# Reading a nanobody interface with a MerR-type protein, swap by swap

Let's begin with a tryptophan. It is the only one in our target, an HTH merR-type domain-containing protein, and it sits on a helix at a site that also offers leucines, glutamines and acidic loops.

Here is the target: MYIGEIARLAGTSPKALRHYEALGLLGDVRRSGAYRVYTQQDLAQVRLIRQAQALGFRLAELLPILAGDDTDWAALSQHIAAKRAQVRQDIARLRQLDAQLGDIDAEIHDCLARQRQQAA

And here is our starting binder, a nanobody: QVQLQESGGGLVQPGGSLRLSCAASGFNINRNFMYWVRQAPEKGLEWVSTIILALGLIYYADSVKGRFTVSRDNAKNTLYLQMNSLKPEDAAQYYCAKGKGGIRHGDYPYRGQGTQVTVSS

This is the structural model for those sequences.
């Protein structure tokens, strides 16, 4: 299959596929003349990369994990721990924002309650 | 030293079932990308499945989806291929292979001698 079909099947773009290839994430991509030719195995590889990205891994993080002769479990564990720490920081920041919005809303409701009492 | 030994091939009628085994030594199947590939007479290697056991991810070629299932026995460092509803076009020498990391390989240099599956009426 050509680049347009595999991009469609994987839910991505030809630009993303060329980027994966340039980073070495797709290995040796076969060609027929000037055109890249992809297999069902290539589609499985692209889907793996997209699943890892959906979990929050950046492409630069994936190459060392995927390119070795054996999967480096210590490096993968460190990458997961770092991602979890980043997620926890984001959660803490979002909780602080939620509290600030709650305080503002409480002030607005107090203001509205005073206006109703004065109107009565 | 990396070694792979396939077994469980044989003669089966169309619609029948076989279970192939891939005994691995010199590496841990759970720490490697694993593959099933097959070769029919006068044809190149055909990709059947990619297995990343550490992530719980298994991908199949469209031609075998729903009929073939990969499983494992970690204590035996062994990968299995359950083949159901076998068709004449499934007849081939079946190989399991270890990847060089997670990047696709065309020739699968780390594979066993294979096991023959014959489907005949």
């Amino acid at each position: 299959m050509y680049i347009g079909e595999i991009a469609r099947l994987a839910g991505t773009s030809p630009k993303a596929l060329r980027h994966y290839e340039a980073l070495g994430l797709l290995g040796d991509v076969r060609r027929s003349g000037a055109y890249r030719v992809y297999t069902q195995q290539d589609l499985a590889q692209v889907r793996l990369i997209r699943q890892a990205q959906a979990l929050g891994f950046r492409l630069a993080e994936l190459l060392p994990i995927l390119a070795g002769d054996d999967t480096d479990w210590a490096a993968l564990s460190q990458h997961i721990a770092a991602k979890r720490a980043q997620v926890r920081q984001d959660i803490a920041r979002l909780r602080q924002l939620d509290a600030q919005l709650g305080d503002i809303d409480a002030e607005i409701h107090d203001c509205l309650a005073r206006q109703r009492q004065q109107a009565a | 030293q990396v070694q792979l030994q396939e077994s469980g091939g044989g003669l089966v009628q169309p619609g029948g079932s076989l279970r192939l085994s891939c005994a691995a030594s010199g590496f841990n199947i759970n720490r490697n990308f694993m593959y099933w590939v097959r070769q029919a007479p006068e044809k190149g290697l055909e990709w059947v499945s990619t297995i990343i056991l550490a992530l719980g991810l298994i991908y199949y070629a469209d031609s075998v989806k729903g009929r073939f299932t990969v499983s494992r026995d970690n204590a035996k460092n062994t990968l299995y291929l359950q083949m159901n509803s076998l068709k004449p076009e499934d007849a081939a020498q079946y190989y399991c292979a270890k990847g060089k990391g997670g990047i696709r390989h065309g020739d699968y240099p780390y594979r066993g001698q294979g096991t023959q599956v014959t489907v005949s009426s």

Every structure and binding outcome you will meet is computed rather than measured. Residues are numbered sequentially along each chain, without an antibody numbering scheme.

At the start, the binder's CDR1 and CDR2 loops cover the target's Trp73 and Leu48, its framework rests on the helix around Gln40, and CDR3 reaches from the target's Asp28 to the loop at Asp69. We compare each variant with the baseline, the best design so far.

## G101N

When you put G101N into the binder, predicted affinity for the target falls. Gly101, in CDR3, makes a backbone-to-backbone hydrogen bond with the target's Gly68. With asparagine there is no reliable pose to inspect, so we can only suspect that this polar side chain fits the loop poorly. We keep glycine.

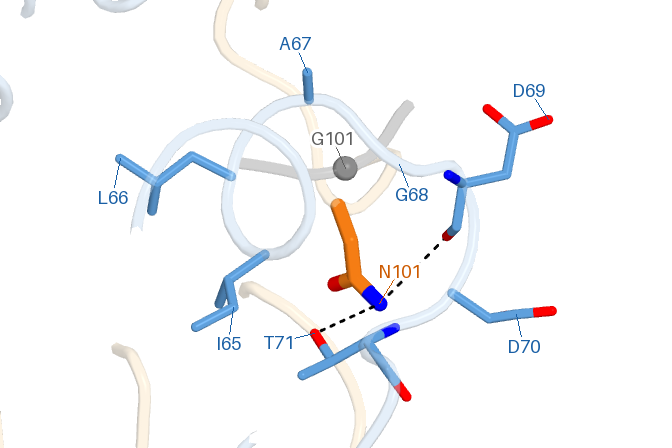
G101N beside target residues Ile65 to Thr71, with the old side chain in gray, the new one in orange and the target's residues in blue. These views use one predicted model apiece and draw its polar contacts as dashes; some don't hold up in repeat predictions, and the text doesn't count them.

## G101M

Now we look at G101M, and the predicted call is essentially no change in binding. Methionine lies against the target's Gln45, Leu48, Ile49 and Leu66, but the bond to Gly68 goes, as does the backbone bond from binder Gly102 to target Leu66. New hydrophobic packing plausibly pays for lost hydrogen bonds. The baseline stands.

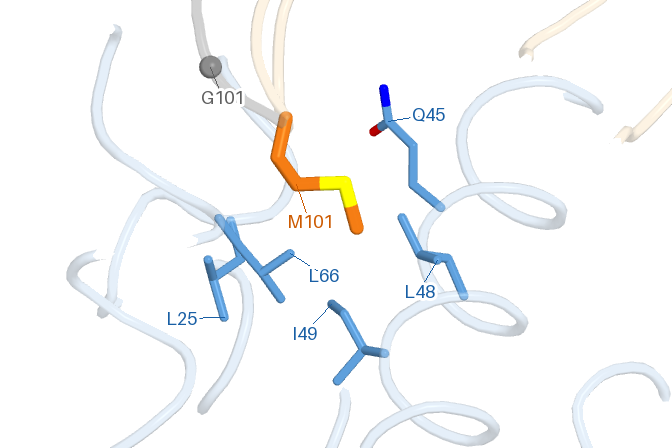
G101M, with the old binder laid onto the new pose, near target Gln45, Leu48, Ile49 and Leu66.

## Y59L

What the Y59L variant does to predicted binding is reduce it. In CDR2, Tyr59 rests on the target's Ala44 and Leu48 and hydrogen-bonds to Gln51, all on one helix. Leucine gives no trustworthy pose, and since it removes both ring and hydroxyl, this swap alone cannot tell us which matters. Tyrosine stays.

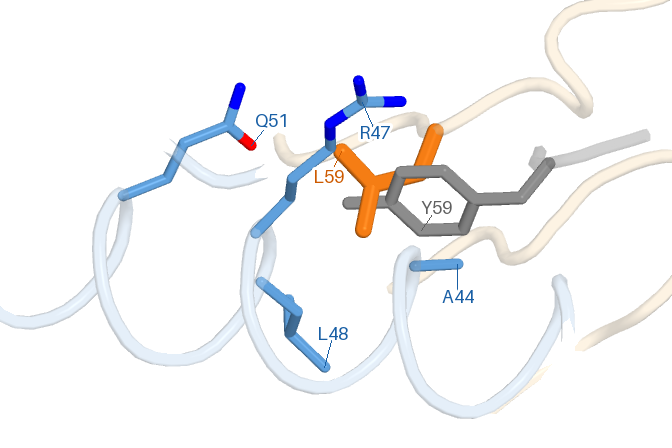
Y59L with target Ala44, Arg47, Leu48 and Gln51.

## R31S+G101K

On the matter of R31S+G101K, modelled binding suffers. In the baseline, Arg31 of CDR1 leans on the target's Trp73, while Gly101 bonds to the target's Gly68. Serine may cover the tryptophan poorly, or lysine may disturb CDR3. The variant cannot be placed with confidence and neither swap is isolated, so we drop both without assigning blame.

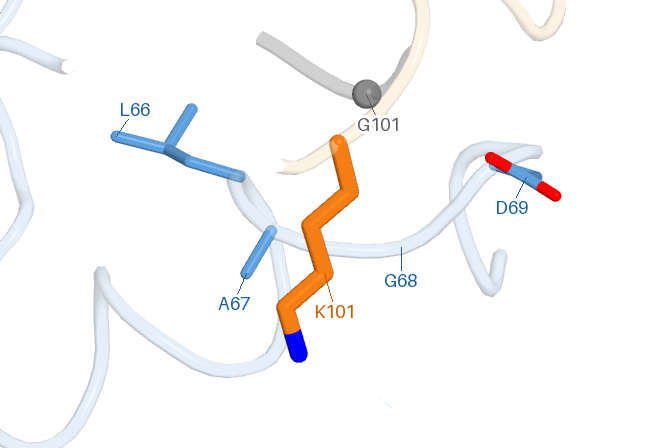
G101K, with the variant laid onto the earlier design's pose, beside target Leu66 to Asp69.

## L55M

We make a change in CDR2, L55M, and the expected outcome for binding is about the same. The binder's Leu55 only grazes the target's Leu48, whereas flexible methionine settles against it. That closer contact brings no evident benefit, so leucine remains.

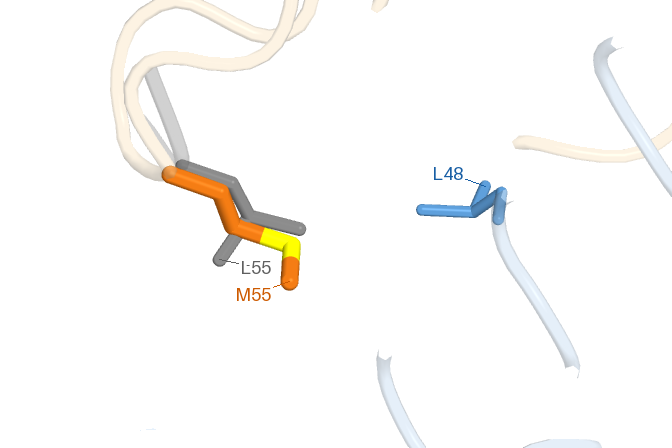
L55M next to target Leu48.

## R104P

In silico, R104P should raise affinity greatly. Consider what CDR3 gives up: Arg104 has a salt bridge with the target's Asp42, a hydrogen bond to the Asp28 backbone and packing against Gln41. But it also sits near the target's Arg30, positive beside positive.

Proline instead rests on the target's Gln45. Elsewhere, binder Gly101 gains a backbone bond with target Asp69, and binder Leu55 starts packing against Trp73 as Arg31 stops. Proline's ring restricts the backbone, so it may hold the loop in a suitable shape, and relief from repulsion may help. This is our new baseline.

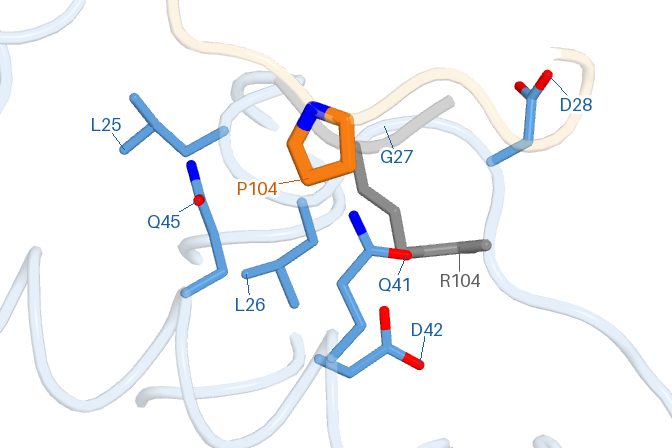
R104P among target Asp28, Gln41, Asp42 and Gln45.

## P104L

When you put P104L into that baseline, computed affinity falls. Leucine keeps proline's contact with the target's Gln45 and adds Gln41, and binder Arg31 again lies against Trp73. These contacts don't explain a decline, which suggests that proline's value lies in backbone shape. We keep it.

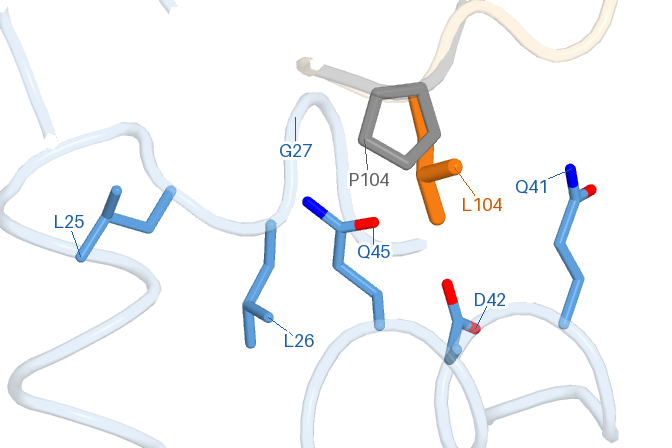
P104L with target Leu25 to Gly27, Gln41, Asp42 and Gln45.

## F33G+G99L

Next we look at F33G+G99L, and the predicted call is much weaker binding. Phe33, in CDR1, spans the target's Leu48 and Leu66; glycine merely brushes Ile65. In CDR3, Gly99 hardly reaches the target's Asp69, while leucine meets Leu66 and Ala67.

The pose shifts, and binder Gly101 trades its backbone bonds with Gly68 and Asp69 for bonding with Ala67. Fresh contacts, from binder Leu55 to target Phe57 and binder His105 to target Asp28, do not compensate. An emptied hydrophobic patch and a crowded loop are both plausible causes. Neither swap goes forward.

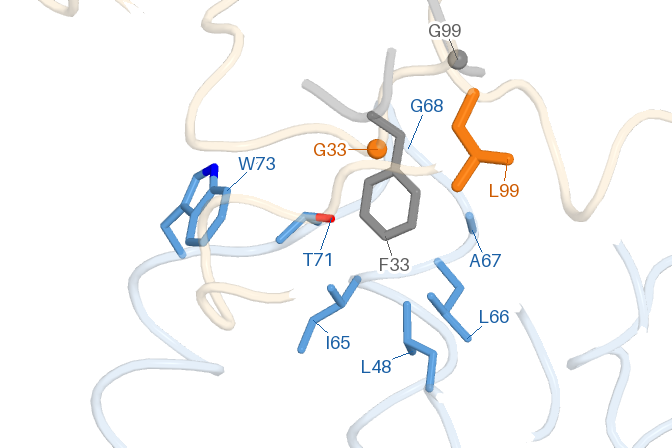
F33G+G99L with target Leu48, Ile65 to Gly68, Thr71 and Trp73.

## Y59F

What Y59F does to modelled binding, relative to the baseline, is essentially nothing. Phenylalanine stays on the target's Ala44 but cannot hydrogen-bond to Gln51, and binder Arg31 regains its packing against Trp73. Set this beside the leucine variant, and the ring appears to matter more than the hydroxyl. The baseline keeps Tyr59.

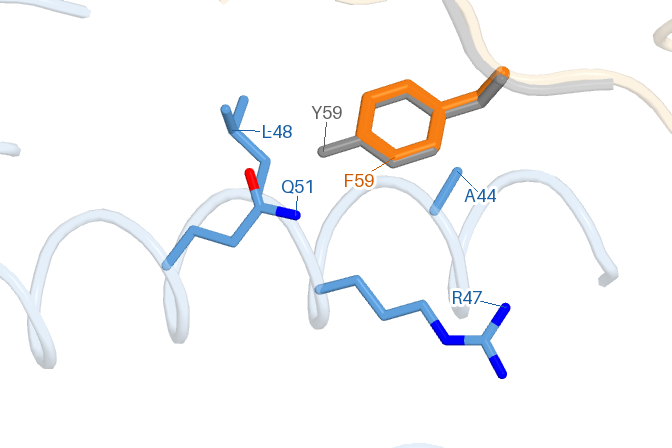
Y59F beside target Ala44, Arg47, Leu48 and Gln51.

## Y59H

As for Y59H, predicted binding suffers. Histidine also keeps the target's Ala44 and loses Gln51, with binder Arg31 back against Trp73. Binder Lys65 even stops crowding the like-charged target Arg47. So the contacts don't account for the result; perhaps this helix prefers a larger, less polar ring. Again we keep tyrosine.

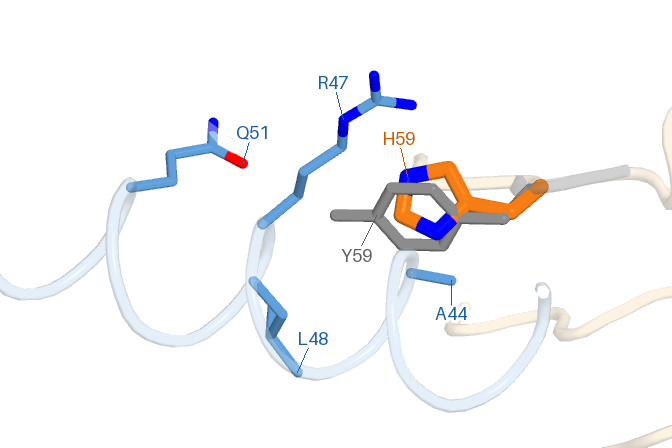
Y59H near target Ala44, Arg47, Leu48 and Gln51.

## R31L+L57I

A paired change is made to the binder, R31L+L57I, and the computed outcome for binding is an improvement. In this baseline, Arg31 makes a backbone hydrogen bond to the target's Trp73. Leucine preserves it and adds packing, a natural match of aliphatic side chain and aromatic ring. In CDR2, position 57 only skims the target's Leu48 and Gln51 with either residue.

The contacts point toward Leu31, but no variant separates the swaps. Both enter the baseline.

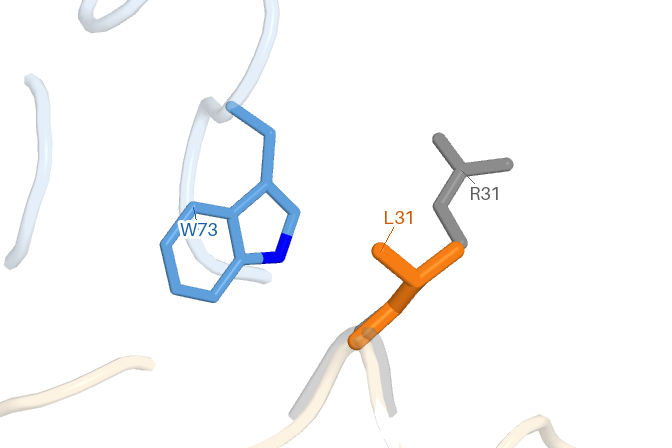
R31L beside target Trp73.

## G101D

In silico, G101D should lower affinity sharply. The binder's Gly101 pairs backbone to backbone with the target's Asp69; aspartate loses that bond and touches Ala67 instead. It also brings negative charge toward a loop carrying Asp69 and Asp70. We can infer a cost from both, without the broad packing that methionine offers. Glycine stays.

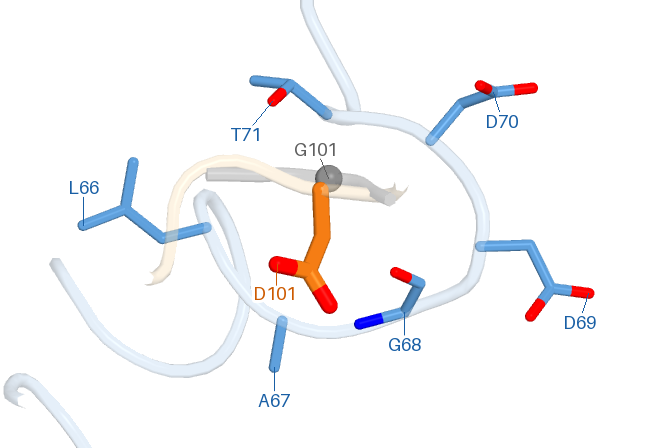
G101D along target Leu66 to Thr71, including Asp69 and Asp70.

## I103F+Y108F

When you put I103F+Y108F into CDR3, expected affinity falls a long way. Phe103 touches the same target residues as isoleucine: Leu25, Leu66 and Ala67. Phe108 loses tyrosine's hydrogen bond to the target's Gln41 and scarcely reaches it, while binder Ile52 comes off target Leu48. The bulkier residue at 103, the missing hydroxyl at 108, or both could be responsible. We keep neither swap.

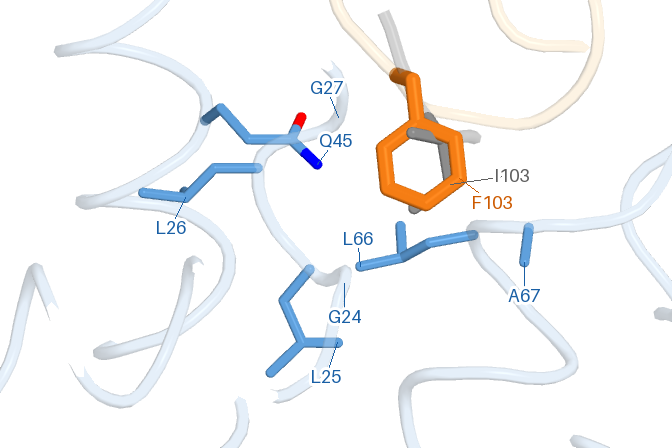
I103F among target Leu25, Gln45, Leu66 and Ala67.

## G106K

We turn to G106K, where the predicted call is enhanced binding. Gly106, in CDR3, has no consistent contact with the target. Lysine forms a salt bridge with the target's Asp42, hydrogen-bonds to the Asp28 backbone and lies along Gln41.

You have met these partners before, around the binder's original Arg104. Lysine seems to recover them from another position while leaving proline in place. It joins the baseline.

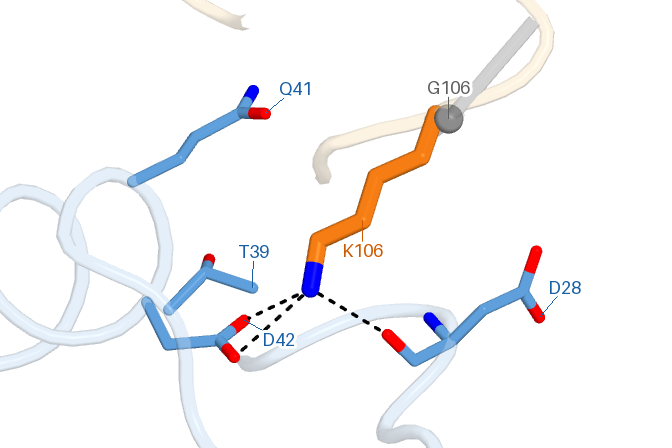
G106K with target Asp28, Thr39, Gln41 and Asp42.

## A54I

What A54I does to computed binding is next to nothing. Ala54, in CDR2, already touches the target's Trp73, and isoleucine does the same. There is apparently room for a larger hydrophobic group but no reward for it, so alanine remains.

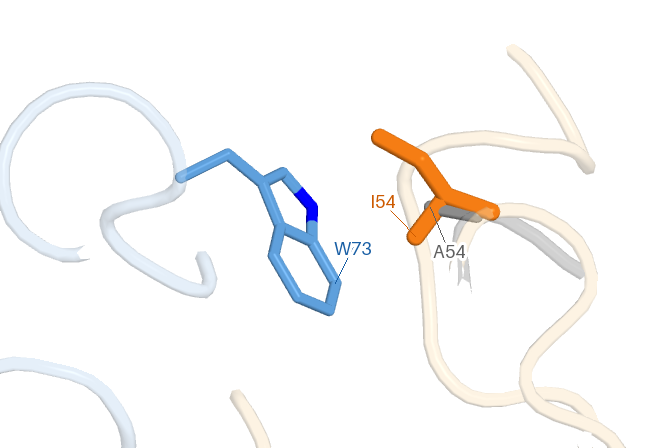
A54I next to target Trp73.

## P104R

On the matter of P104R, predicted binding suffers badly. Arginine leaves proline's partner, the target's Gln45, and reclaims Asp28, Gln41 and Asp42. Meanwhile binder Lys106 loses its Asp42 salt bridge and its Gln41 packing. The positive side chains appear to compete for one site, and the loop presumably misses proline's restraint as well. We retain Pro104.

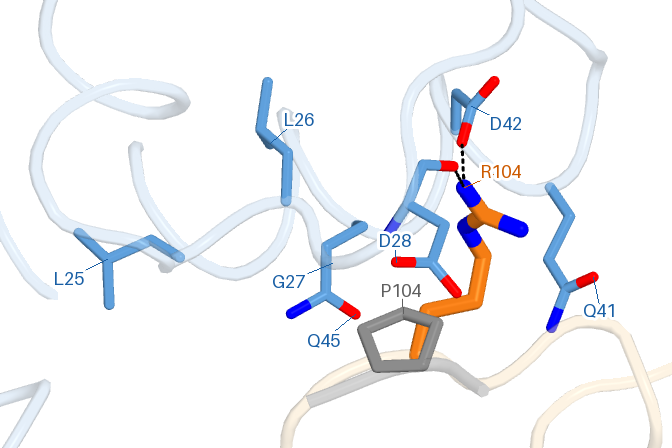
P104R among target Asp28, Gln41, Asp42 and Gln45.

## F33I

We make a change in CDR1, F33I, and the modelled outcome for binding is a decline. Isoleucine loses the ring's contacts with the target's Leu48 and Leu66 and only just reaches Thr71. A new salt bridge from binder Lys98 to target Asp70 doesn't make up the difference. Being hydrophobic seems insufficient here without phenylalanine's reach, and Phe33 stays.

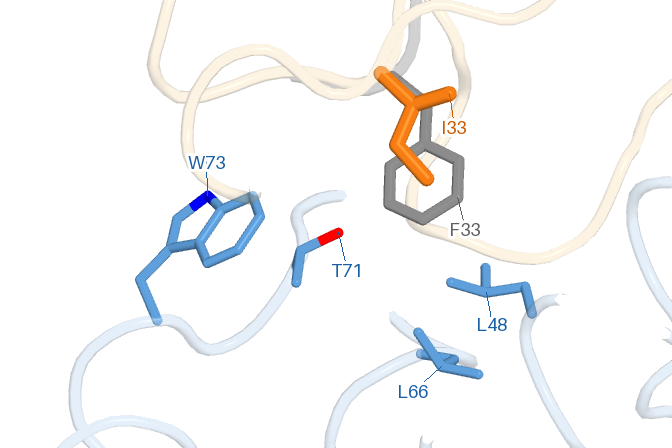
F33I with target Leu48, Leu66, Thr71 and Trp73.

## A54S+P104H

In silico, A54S+P104H should lower affinity substantially. The binder's Ala54 and Pro104 rest on the target's Trp73 and Gln45 respectively, and the variant yields no dependable pose for comparison. A penalty for losing proline would fit the other swaps at 104, but polar serine beside the tryptophan may also contribute. The baseline is unchanged.

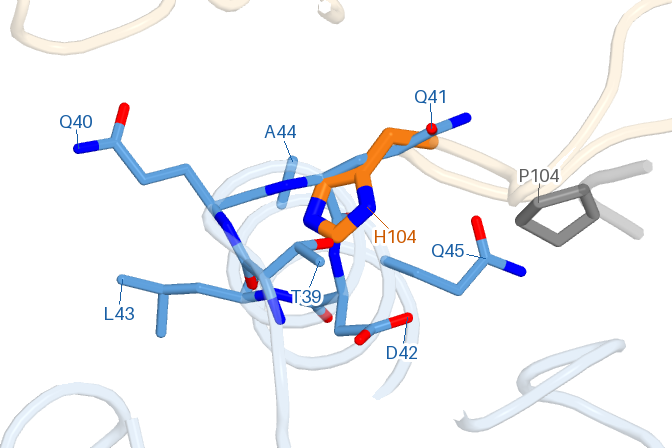
P104H, with the variant laid onto the earlier design's pose, beside target Thr39 to Gln45.

## What this target wants

Our best design overall carries R31L+L57I+R104P+G106K. It is predicted to bind far better than the start, and its interface is modelled with confidence.

Here is its sequence: QVQLQESGGGLVQPGGSLRLSCAASGFNINLNFMYWVRQAPEKGLEWVSTIILALGIIYYADSVKGRFTVSRDNAKNTLYLQMNSLKPEDAAQYYCAKGKGGIPHKDYPYRGQGTQVTVSS

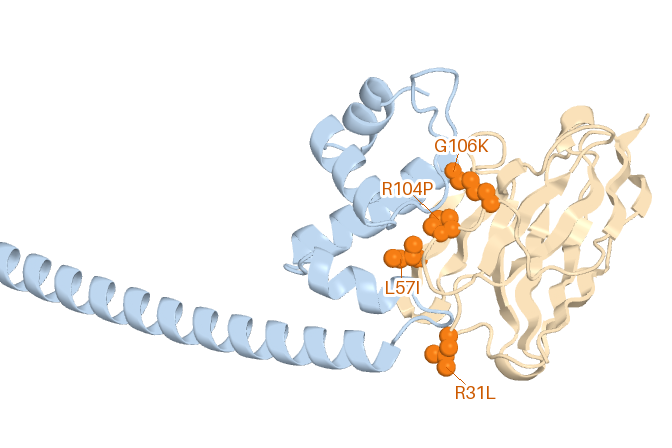
The whole final complex, with the target in pale blue, the binder in pale orange and the side chains that differ from the start as orange spheres.

So what do the predictions favor? First, hydrophobic cover of a suitable shape. The binder's Leu31, Ala54 and Leu55 gather around the target's Trp73, although Leu31 shares its credit with Ile57 and extra bulk at 54 adds nothing. Binder Phe33 spans the target's Leu48 and Leu66, and position 59 favors tyrosine or phenylalanine against the helix at Ala44. Framework residues Trp47 and Asp62 meet that helix too, but are untested.

Second, they favor a CDR3 that lies close to the target's backbone. The binder's Gly101 and Gly102 supply backbone hydrogen bonds, Ile103 covers the target's Leu25, Leu66 and Ala67, and Tyr108 bonds to the target's Gln41. Proline is preferred at 104, with the positive charge for the target's Asp42 coming from lysine at 106.

Finally, the predictions argue against asparagine and especially aspartate at binder position 101, leucine or histidine at 59, removing the ring at 33, putting phenylalanine at both 103 and 108, and giving up Pro104, even for a side chain that touches more of the target.